Substitutions in a minibinder against a Kitasatospora DUF4232 protein

The target, a DUF4232 domain-containing protein from an unclassified Kitasatospora: MSAAPLAGQSTAAPTGRPGTPATTGATTGSGPGSGGPQDGRCRGEELTWTLTRLTAEGSADRDPANAELVALNSGSHACTLAGYPRLEFHLGKGPKATGAGRGGPATLALGPGKRAVFALRYSEMNGKGPDSGNCNPLVTAGAAEVTAPGGGAEVRVPVVDQAGKPARVTVCGQEVRISPPTAR

The starting binder, 71 residues long: SEEEEKKILKDMRKLRRYKRKFEKSYRKQLKAVKDEDEEMVKELKKFRRKYMRFYRRMMRYYRRKLRKARR

Co-folded model of the target and the binder:
Amino acid sequence: MSAAPLAGQSTAAPTGRPGTPATTGATTGSGPGSGGPQDGRCRGEELTWTLTRLTAEGSADRDPANAELVALNSGSHACTLAGYPRLEFHLGKGPKATGAGRGGPATLALGPGKRAVFALRYSEMNGKGPDSGNCNPLVTAGAAEVTAPGGGAEVRVPVVDQAGKPARVTVCGQEVRISPPTAR
Amino acid sequence: SEEEEKKILKDMRKLRRYKRKFEKSYRKQLKAVKDEDEEMVKELKKFRRKYMRFYRRMMRYYRRKLRKARR
Repeated sequence: MSAAPLAGQSTAAPTGRPGTPATTGATTGSGPGSGGPQDGRCRGEELTWTLTRLTAEGSADRDPANAELVALNSGSHACTLAGYPRLEFHLGKGPKATGAGRGGPATLALGPGKRAVFALRYSEMNGKGPDSGNCNPLVTAGAAEVTAPGGGAEVRVPVVDQAGKPARVTVCGQEVRISPPTAR
Repeated sequence: SEEEEKKILKDMRKLRRYKRKFEKSYRKQLKAVKDEDEEMVKELKKFRRKYMRFYRRMMRYYRRKLRKARR
């Protein structure tokens, strides 16, 4: 006997589901995908990262993202993605550009097979006046080093274009802004 | 005016300084990938061309402003 006001049986559930009184919220974290590891945070080994360089074609956004970093929950348990990944772009022993989260803490529940998207923004000589010529240091990279917000091993994530072909990002300066994650 | 001219010259000097620093950074990165990553060399050269187009455009703009300010 499930308290399955959520199950399809209660089809009535899909839309007006909220507040089914049947369950006292015996939400003891008992579901198979709930409460993975002890703290419930996504671990690095449970995530698969992709990093895509974007173009601003056709965008109505006045500040379009330069790239997207996507976390796929490739594990078998739901987990919570809380906070920002560590993110570093570099080429060999040259200067590095480092990700910095912007905005409040964001918690995103991520079921198996689901994705979280982090928009990335950085300078590419996009302005007016002489300060737009400041590209020091120049950081060009074909991959980023990424560590999940919950910890785990650092992984190397190649940059691809929107067709999936190898690509590069070019950052003027040392900061890449990371937006809070959104579900995809 | 002299005050306007002074500001234009200051901005031009700043832009030249940024170009010099960019070229130094570019050469360092090019050296790091030369003979190892042909696609990265192409991307660096493409970006340098983009930078130089920007630089020349800005310098043309400032030269025009300077001529007007000196009248």

The site on the target comprises a short helix, P130 to G133, the loops around it, including M125 and C135, and strand residues L138, T140 and T170, with L91, K93 and R168 in further loops. The binder meets it with two helices, and all residues numbered above 71 are the target's. Structures and binding effects alike are computed by a model, not measured.

Each design is compared with the template, the best design so far, which begins as the starting binder.

What does L44V do in the binder's second helix, where the leucine rests against the target's T140?

Result: Predicted binding is essentially unchanged, and the template stays. Valine only grazes L91, and binder Q29 and D37 lose their bonds to L138 and R168. These contacts appear dispensable here.

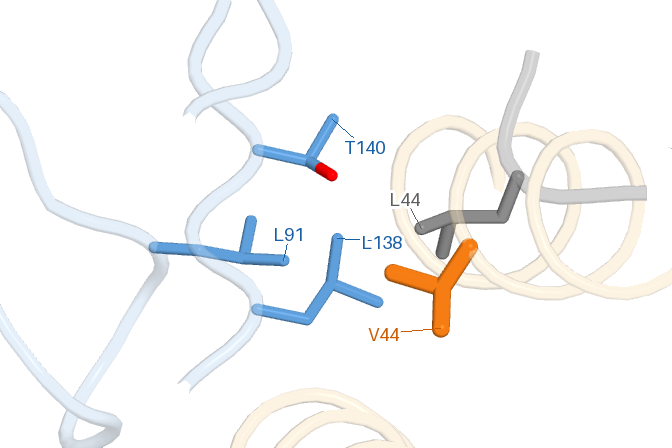
L44V near target L91, L138 and T140, with the old side chain gray, the new one orange and target residues blue. These views use one predicted model apiece and draw its polar contacts as dashes; some don't hold up in repeat predictions, and the text doesn't count them.

How do Y18L, Q29E and F47V fare together? Y18, in the first helix, lies against P130, D131, G133 and N134 and hydrogen-bonds to D131. Q29 touches L91 and bonds to the L138 backbone, while F47 contacts M125, C135, L138, T170 and C172.

Result: This is a far poorer predicted binder and is set aside. The model cannot place it reliably, so there are no new contacts to read, and no one substitution can be blamed.

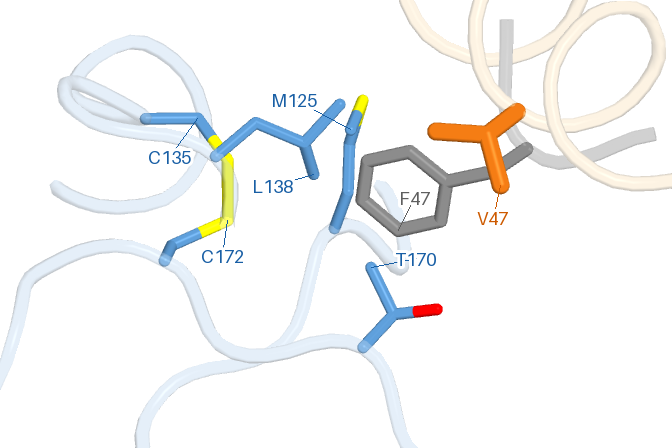
F47V with target M125, C135, L138, T170 and C172.

What follows from K21N, M40D and Y61K? K21 touches the target's N136, M40 sits among L91, T140, A141 and R168, and Y61 has no lasting partner.

Result: Predicted binding is improved, and this design becomes the template. N21 still touches N136, K61 brushes K128, and D40 keeps L91 while forming a salt bridge with R168. Pairing an acid with that arginine may help, but any of the three could account for the gain.

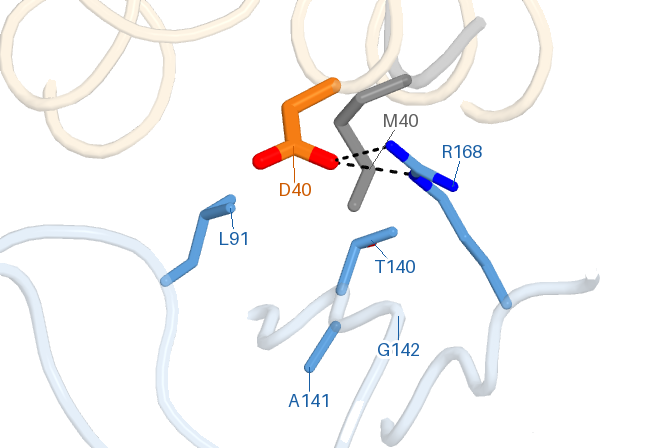
M40D with target L91, T140, A141 and R168.

What if Y18I and F47H replace the ring bonded to D131 and the ring lying by M125 and C135?

Result: The design is much less likely to bind, by the model, and is dropped. No dependable complex emerges. Isoleucine cannot make tyrosine's hydrogen bond, and histidine brings polarity to a greasy patch; either might matter.

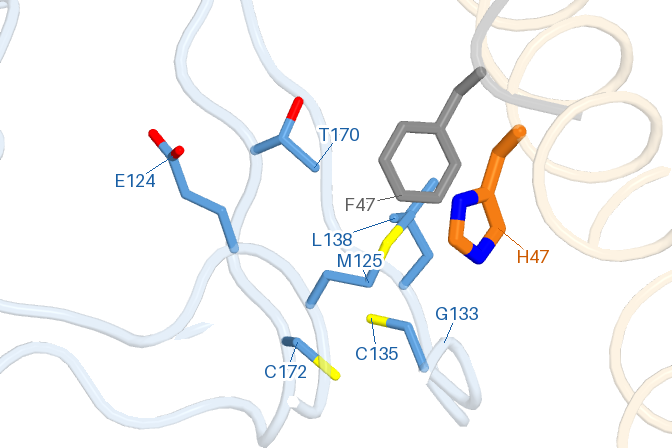
F47H with target M125, C135, L138 and T170.

How does F54H behave in the second helix, where phenylalanine covers the target's M125, S132 and G133?

Result: It ranks about level, so the template is retained. Histidine touches M125 and S132 and hydrogen-bonds to S132. The new bond may offset the lost contact with G133.

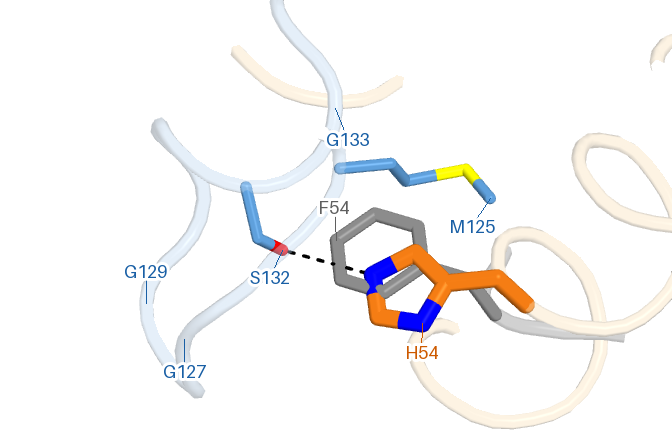
F54H with target M125, S132 and G133.

What happens when F54H, at that same patch, is paired with N21D, where the binder's asparagine touches N136?

Result: Predicted binding hardly moves, and neither substitution is kept. D21 stays against N136, and H54 again bonds to S132. Position 21 seems indifferent to amide or acid.

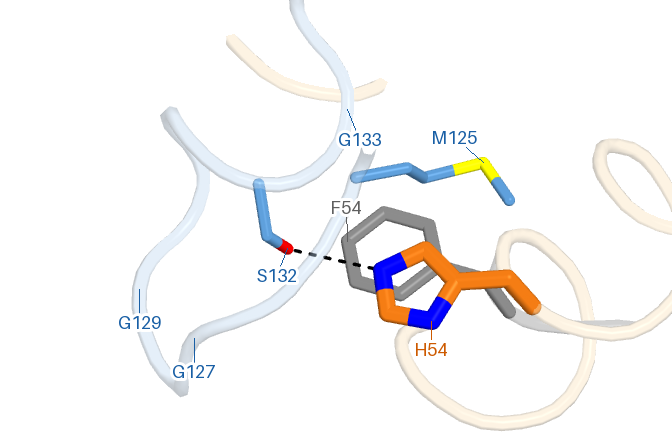
F54H beside target M125, G127, S132 and G133.

What about K46F with F54H? K46 makes no consistent contact with the target, while F54 covers M125, S132 and G133.

Result: The ranking is much the same, leaving the template in place. F46 finds no partner either, and H54 bonds to S132 and the M125 backbone. A hydrophobic ring presumably adds little without a surface to cover.

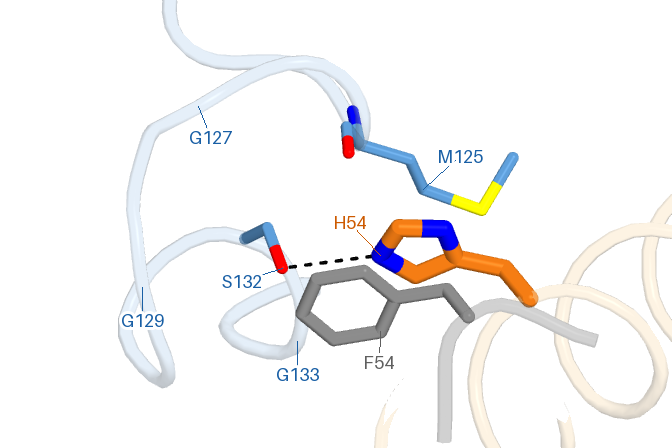
F54H among target M125, G129, S132 and G133.

What do Y18N and F54R do, replacing the binder rings that meet the target's short helix at P130 and D131 and at S132, respectively?

Result: Predicted binding is sharply reduced, and the pair is discarded. The binder's placement becomes uncertain. Losing aromatic cover of the helix is a plausible cause, though the two effects cannot be separated here.

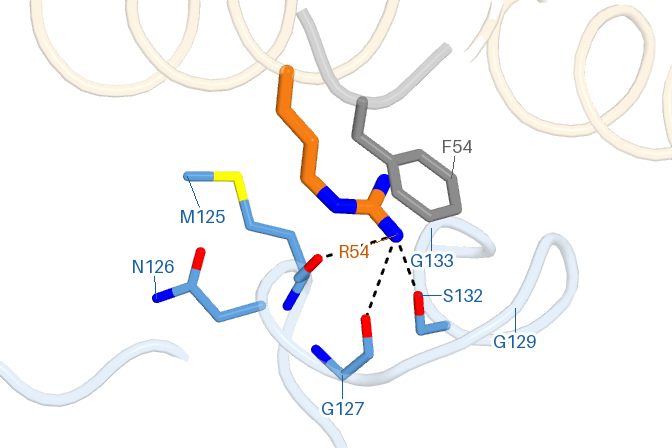
F54R with target M125, G127, S132 and G133.

What is the effect of E43W in the second helix, where glutamate lies against the target's R168?

Result: The substitution is predicted to stabilize the complex and is carried into the template. Tryptophan also lies against R168, while binder E36 gains a salt bridge to K93 and F54 reaches G127. The broad indole probably suits arginine, whose flat, charged group stacks well on aromatic rings.

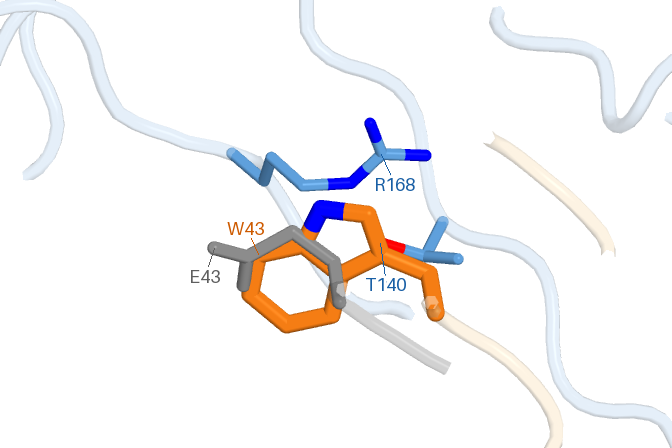
E43W with target T140 and R168.

How does Y18N fare alone, given tyrosine's spread over P130, D131, G133 and N134 and its hydrogen bond to D131?

Result: It ranks far worse and is not adopted. Asparagine bonds to the P130 backbone and touches G133 and N134 but no longer meets D131. Elsewhere, the E36 bridge to K93 and the F47 contact with C135 disappear. A small polar group apparently cannot replace tyrosine's ring and reach, which could also explain the earlier losses involving this position.

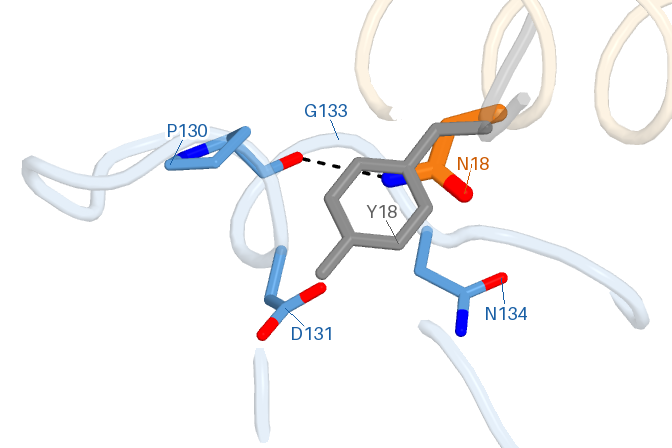
Y18N with target P130, D131, G133 and N134.

What comes of F22N with F54W? F22 touches the target's C135, and F54 contacts M125, G127, S132 and G133.

Result: The pair is predicted to destabilize the complex greatly, so the template stands. N22 bonds to the backbones of G133 and C135, while W54 touches M125, P130 and G133, leaving G127 and S132. The E36 bridge to K93 is lost. The new bonds may not repay the loss of one ring, or the larger ring may fit badly.

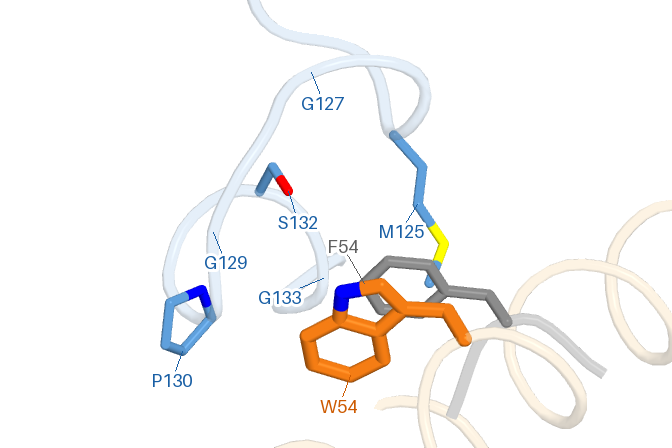
F54W with target M125, P130, S132 and G133.

What does K50R change, where the binder's lysine runs alongside the target's M125?

Result: Predicted binding is about unchanged, and lysine stays. Arginine keeps the contact and adds a hydrogen bond to the M125 backbone. That bond may simply replace one to water.

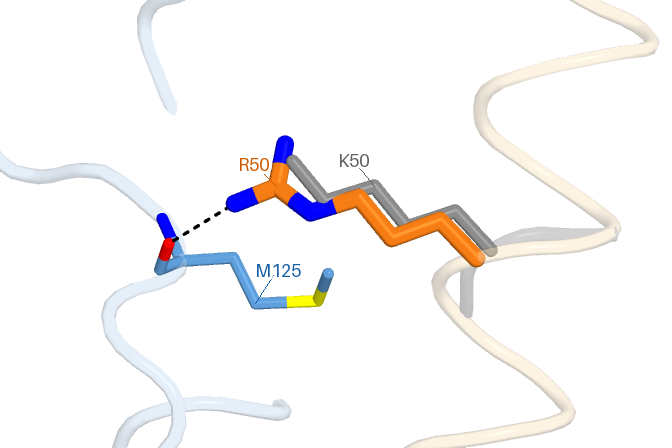
K50R with target M125.

How do K14N, E36Q and Y51I act together? K14 forms a salt bridge with D131, and E36 forms one with K93. Y51 touches M125 and G133 and bonds to the G133 backbone.

Result: They give a much poorer predicted binder and are left behind. N14 and Q36 make no lasting contacts, I51 retains only M125, and binder Y18 loses its P130 contact and its bond to D131. A weakened grip on the short helix is a likely contributor, though no substitution is isolated.

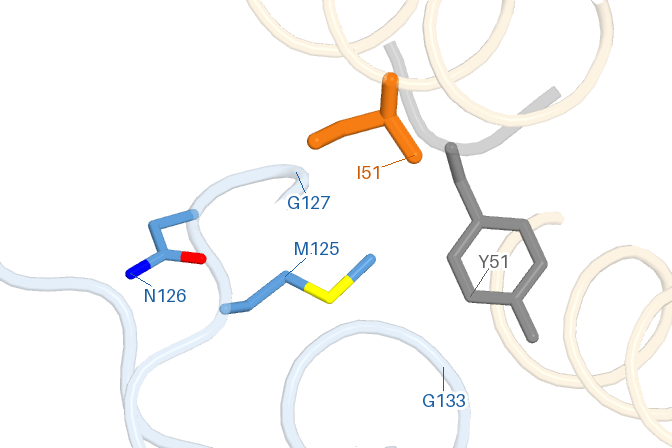
Y51I with target M125, G127 and G133.

What is the outcome of Y18P, E36R and R57I? Y18 spans the target's short helix, E36 pairs with K93, and R57 skims G127.

Result: By the model, binding is far less likely, and the template is kept. No trustworthy arrangement is found. Proline removes the tyrosine and may kink the first helix, while R36 could repel K93.

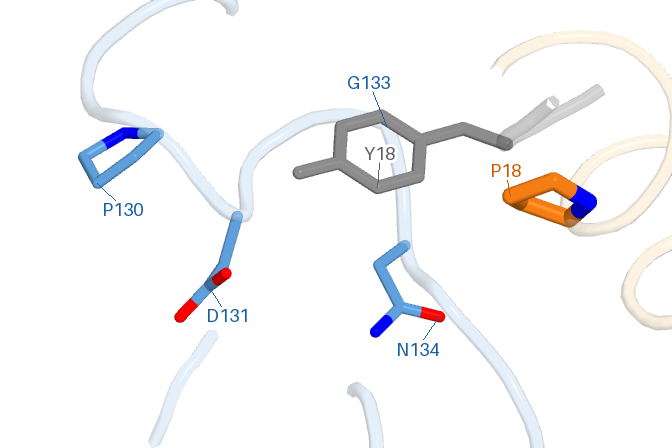
Y18P with target P130, D131, G133 and N134.

What about D11R, K14E and K50P, where D11 touches P130, K14 pairs with D131 and K50 lies along M125?

Result: This design ranks much worse and goes no further. Its position on the target is unresolved. E14 would face the like charge of D131, and proline could disrupt the second helix, but both explanations are inferences.

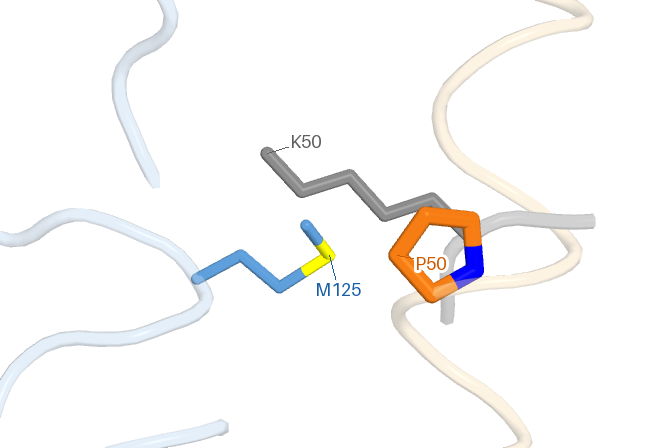
K50P with target M125.

What does L15F do in the first helix, where leucine only just reaches the target's P130?

Result: Predicted binding is reduced, so leucine remains. Phenylalanine contacts P130 and G133, but farther along the helix Q29 loses its packing against P95 and L138, and E36 loses its bridge to K93. The added bulk may shift the helix, costing more than it gains locally.

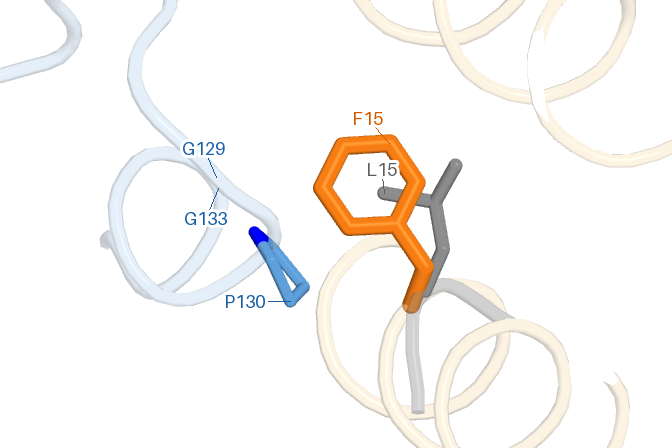
L15F with target G129, P130 and G133.

How do F22Y and F47A work together? F22 touches the target's C135, and F47 lies against M125, C135, L138 and T170.

Result: The design is a better predicted binder and takes over as the template. Y22 now meets L138 and A47 touches T140. Binder W43 gains L91, Y51 gains C135 and M58 gains G127, although D40 loses its bridge to R168. Shrinking residue 47 may let its neighbors settle closer, but neither substitution is tested alone. A large ring at 47 is evidently not required in this setting.

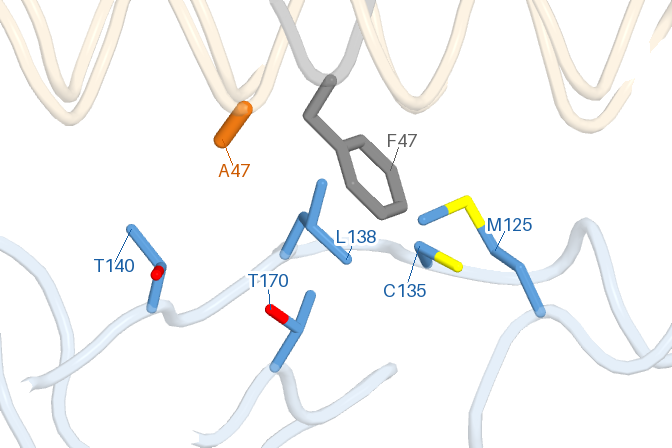
F47A with target M125, C135, L138, T140 and T170.

What follows from Y18H with S25A? Y18 covers P130, D131, G133 and N134 and bonds to D131, while S25 lightly contacts C135, N136 and P137.

Result: Predicted binding is greatly reduced, and the template holds. The model gives no convincing complex. Histidine may be too short to stand in for tyrosine, in line with the other replacements at 18, though S25A could contribute.

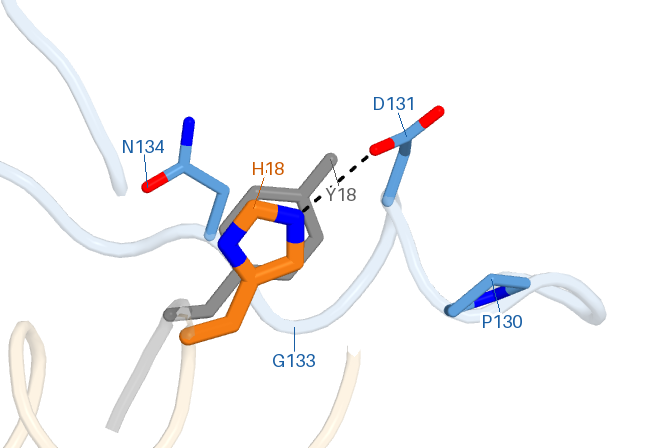
Y18H with target P130, D131, G133 and N134.

The best design overall carries K21N, F22Y, M40D, E43W, F47A and Y61K. It ranks far better than the starting binder, and its interface is predicted with confidence.

Its sequence: SEEEEKKILKDMRKLRRYKRNYEKSYRKQLKAVKDEDEEDVKWLKKARRKYMRFYRRMMRKYRRKLRKARR

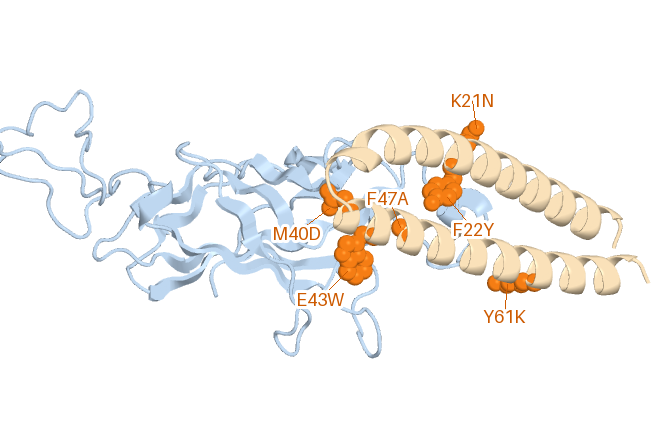
The final complex, with the target pale blue, the binder pale orange and the side chains that differ from the start as orange spheres.

What does this target want from a binder? Above all, the predictions favor tyrosine at binder position 18, covering the target's short helix and bonding to D131. Every design that replaces it ranks far worse, though only asparagine is tested alone. They also favor keeping K14 opposite D131, Y51 bonded to the G133 backbone and E36 opposite K93, on weaker evidence from combined substitutions.

Toward L91 and R168, the model prefers tryptophan to glutamate at 43. The best design adds aspartate at 40, which now bonds to the G92 backbone, and pairs tyrosine at 22, against L138, with alanine at 47, against T140. These three gain only in combinations. There is latitude for phenylalanine or histidine at 54, lysine or arginine at 50, asparagine or aspartate at 21 and, in the starting binder, leucine or valine at 44.

The predictions argue against phenylalanine at 15 and, less directly, against prolines within the helices and like charges facing D131 or K93. An added hydrogen bond or contact does not by itself improve predicted binding, especially when contacts elsewhere are lost.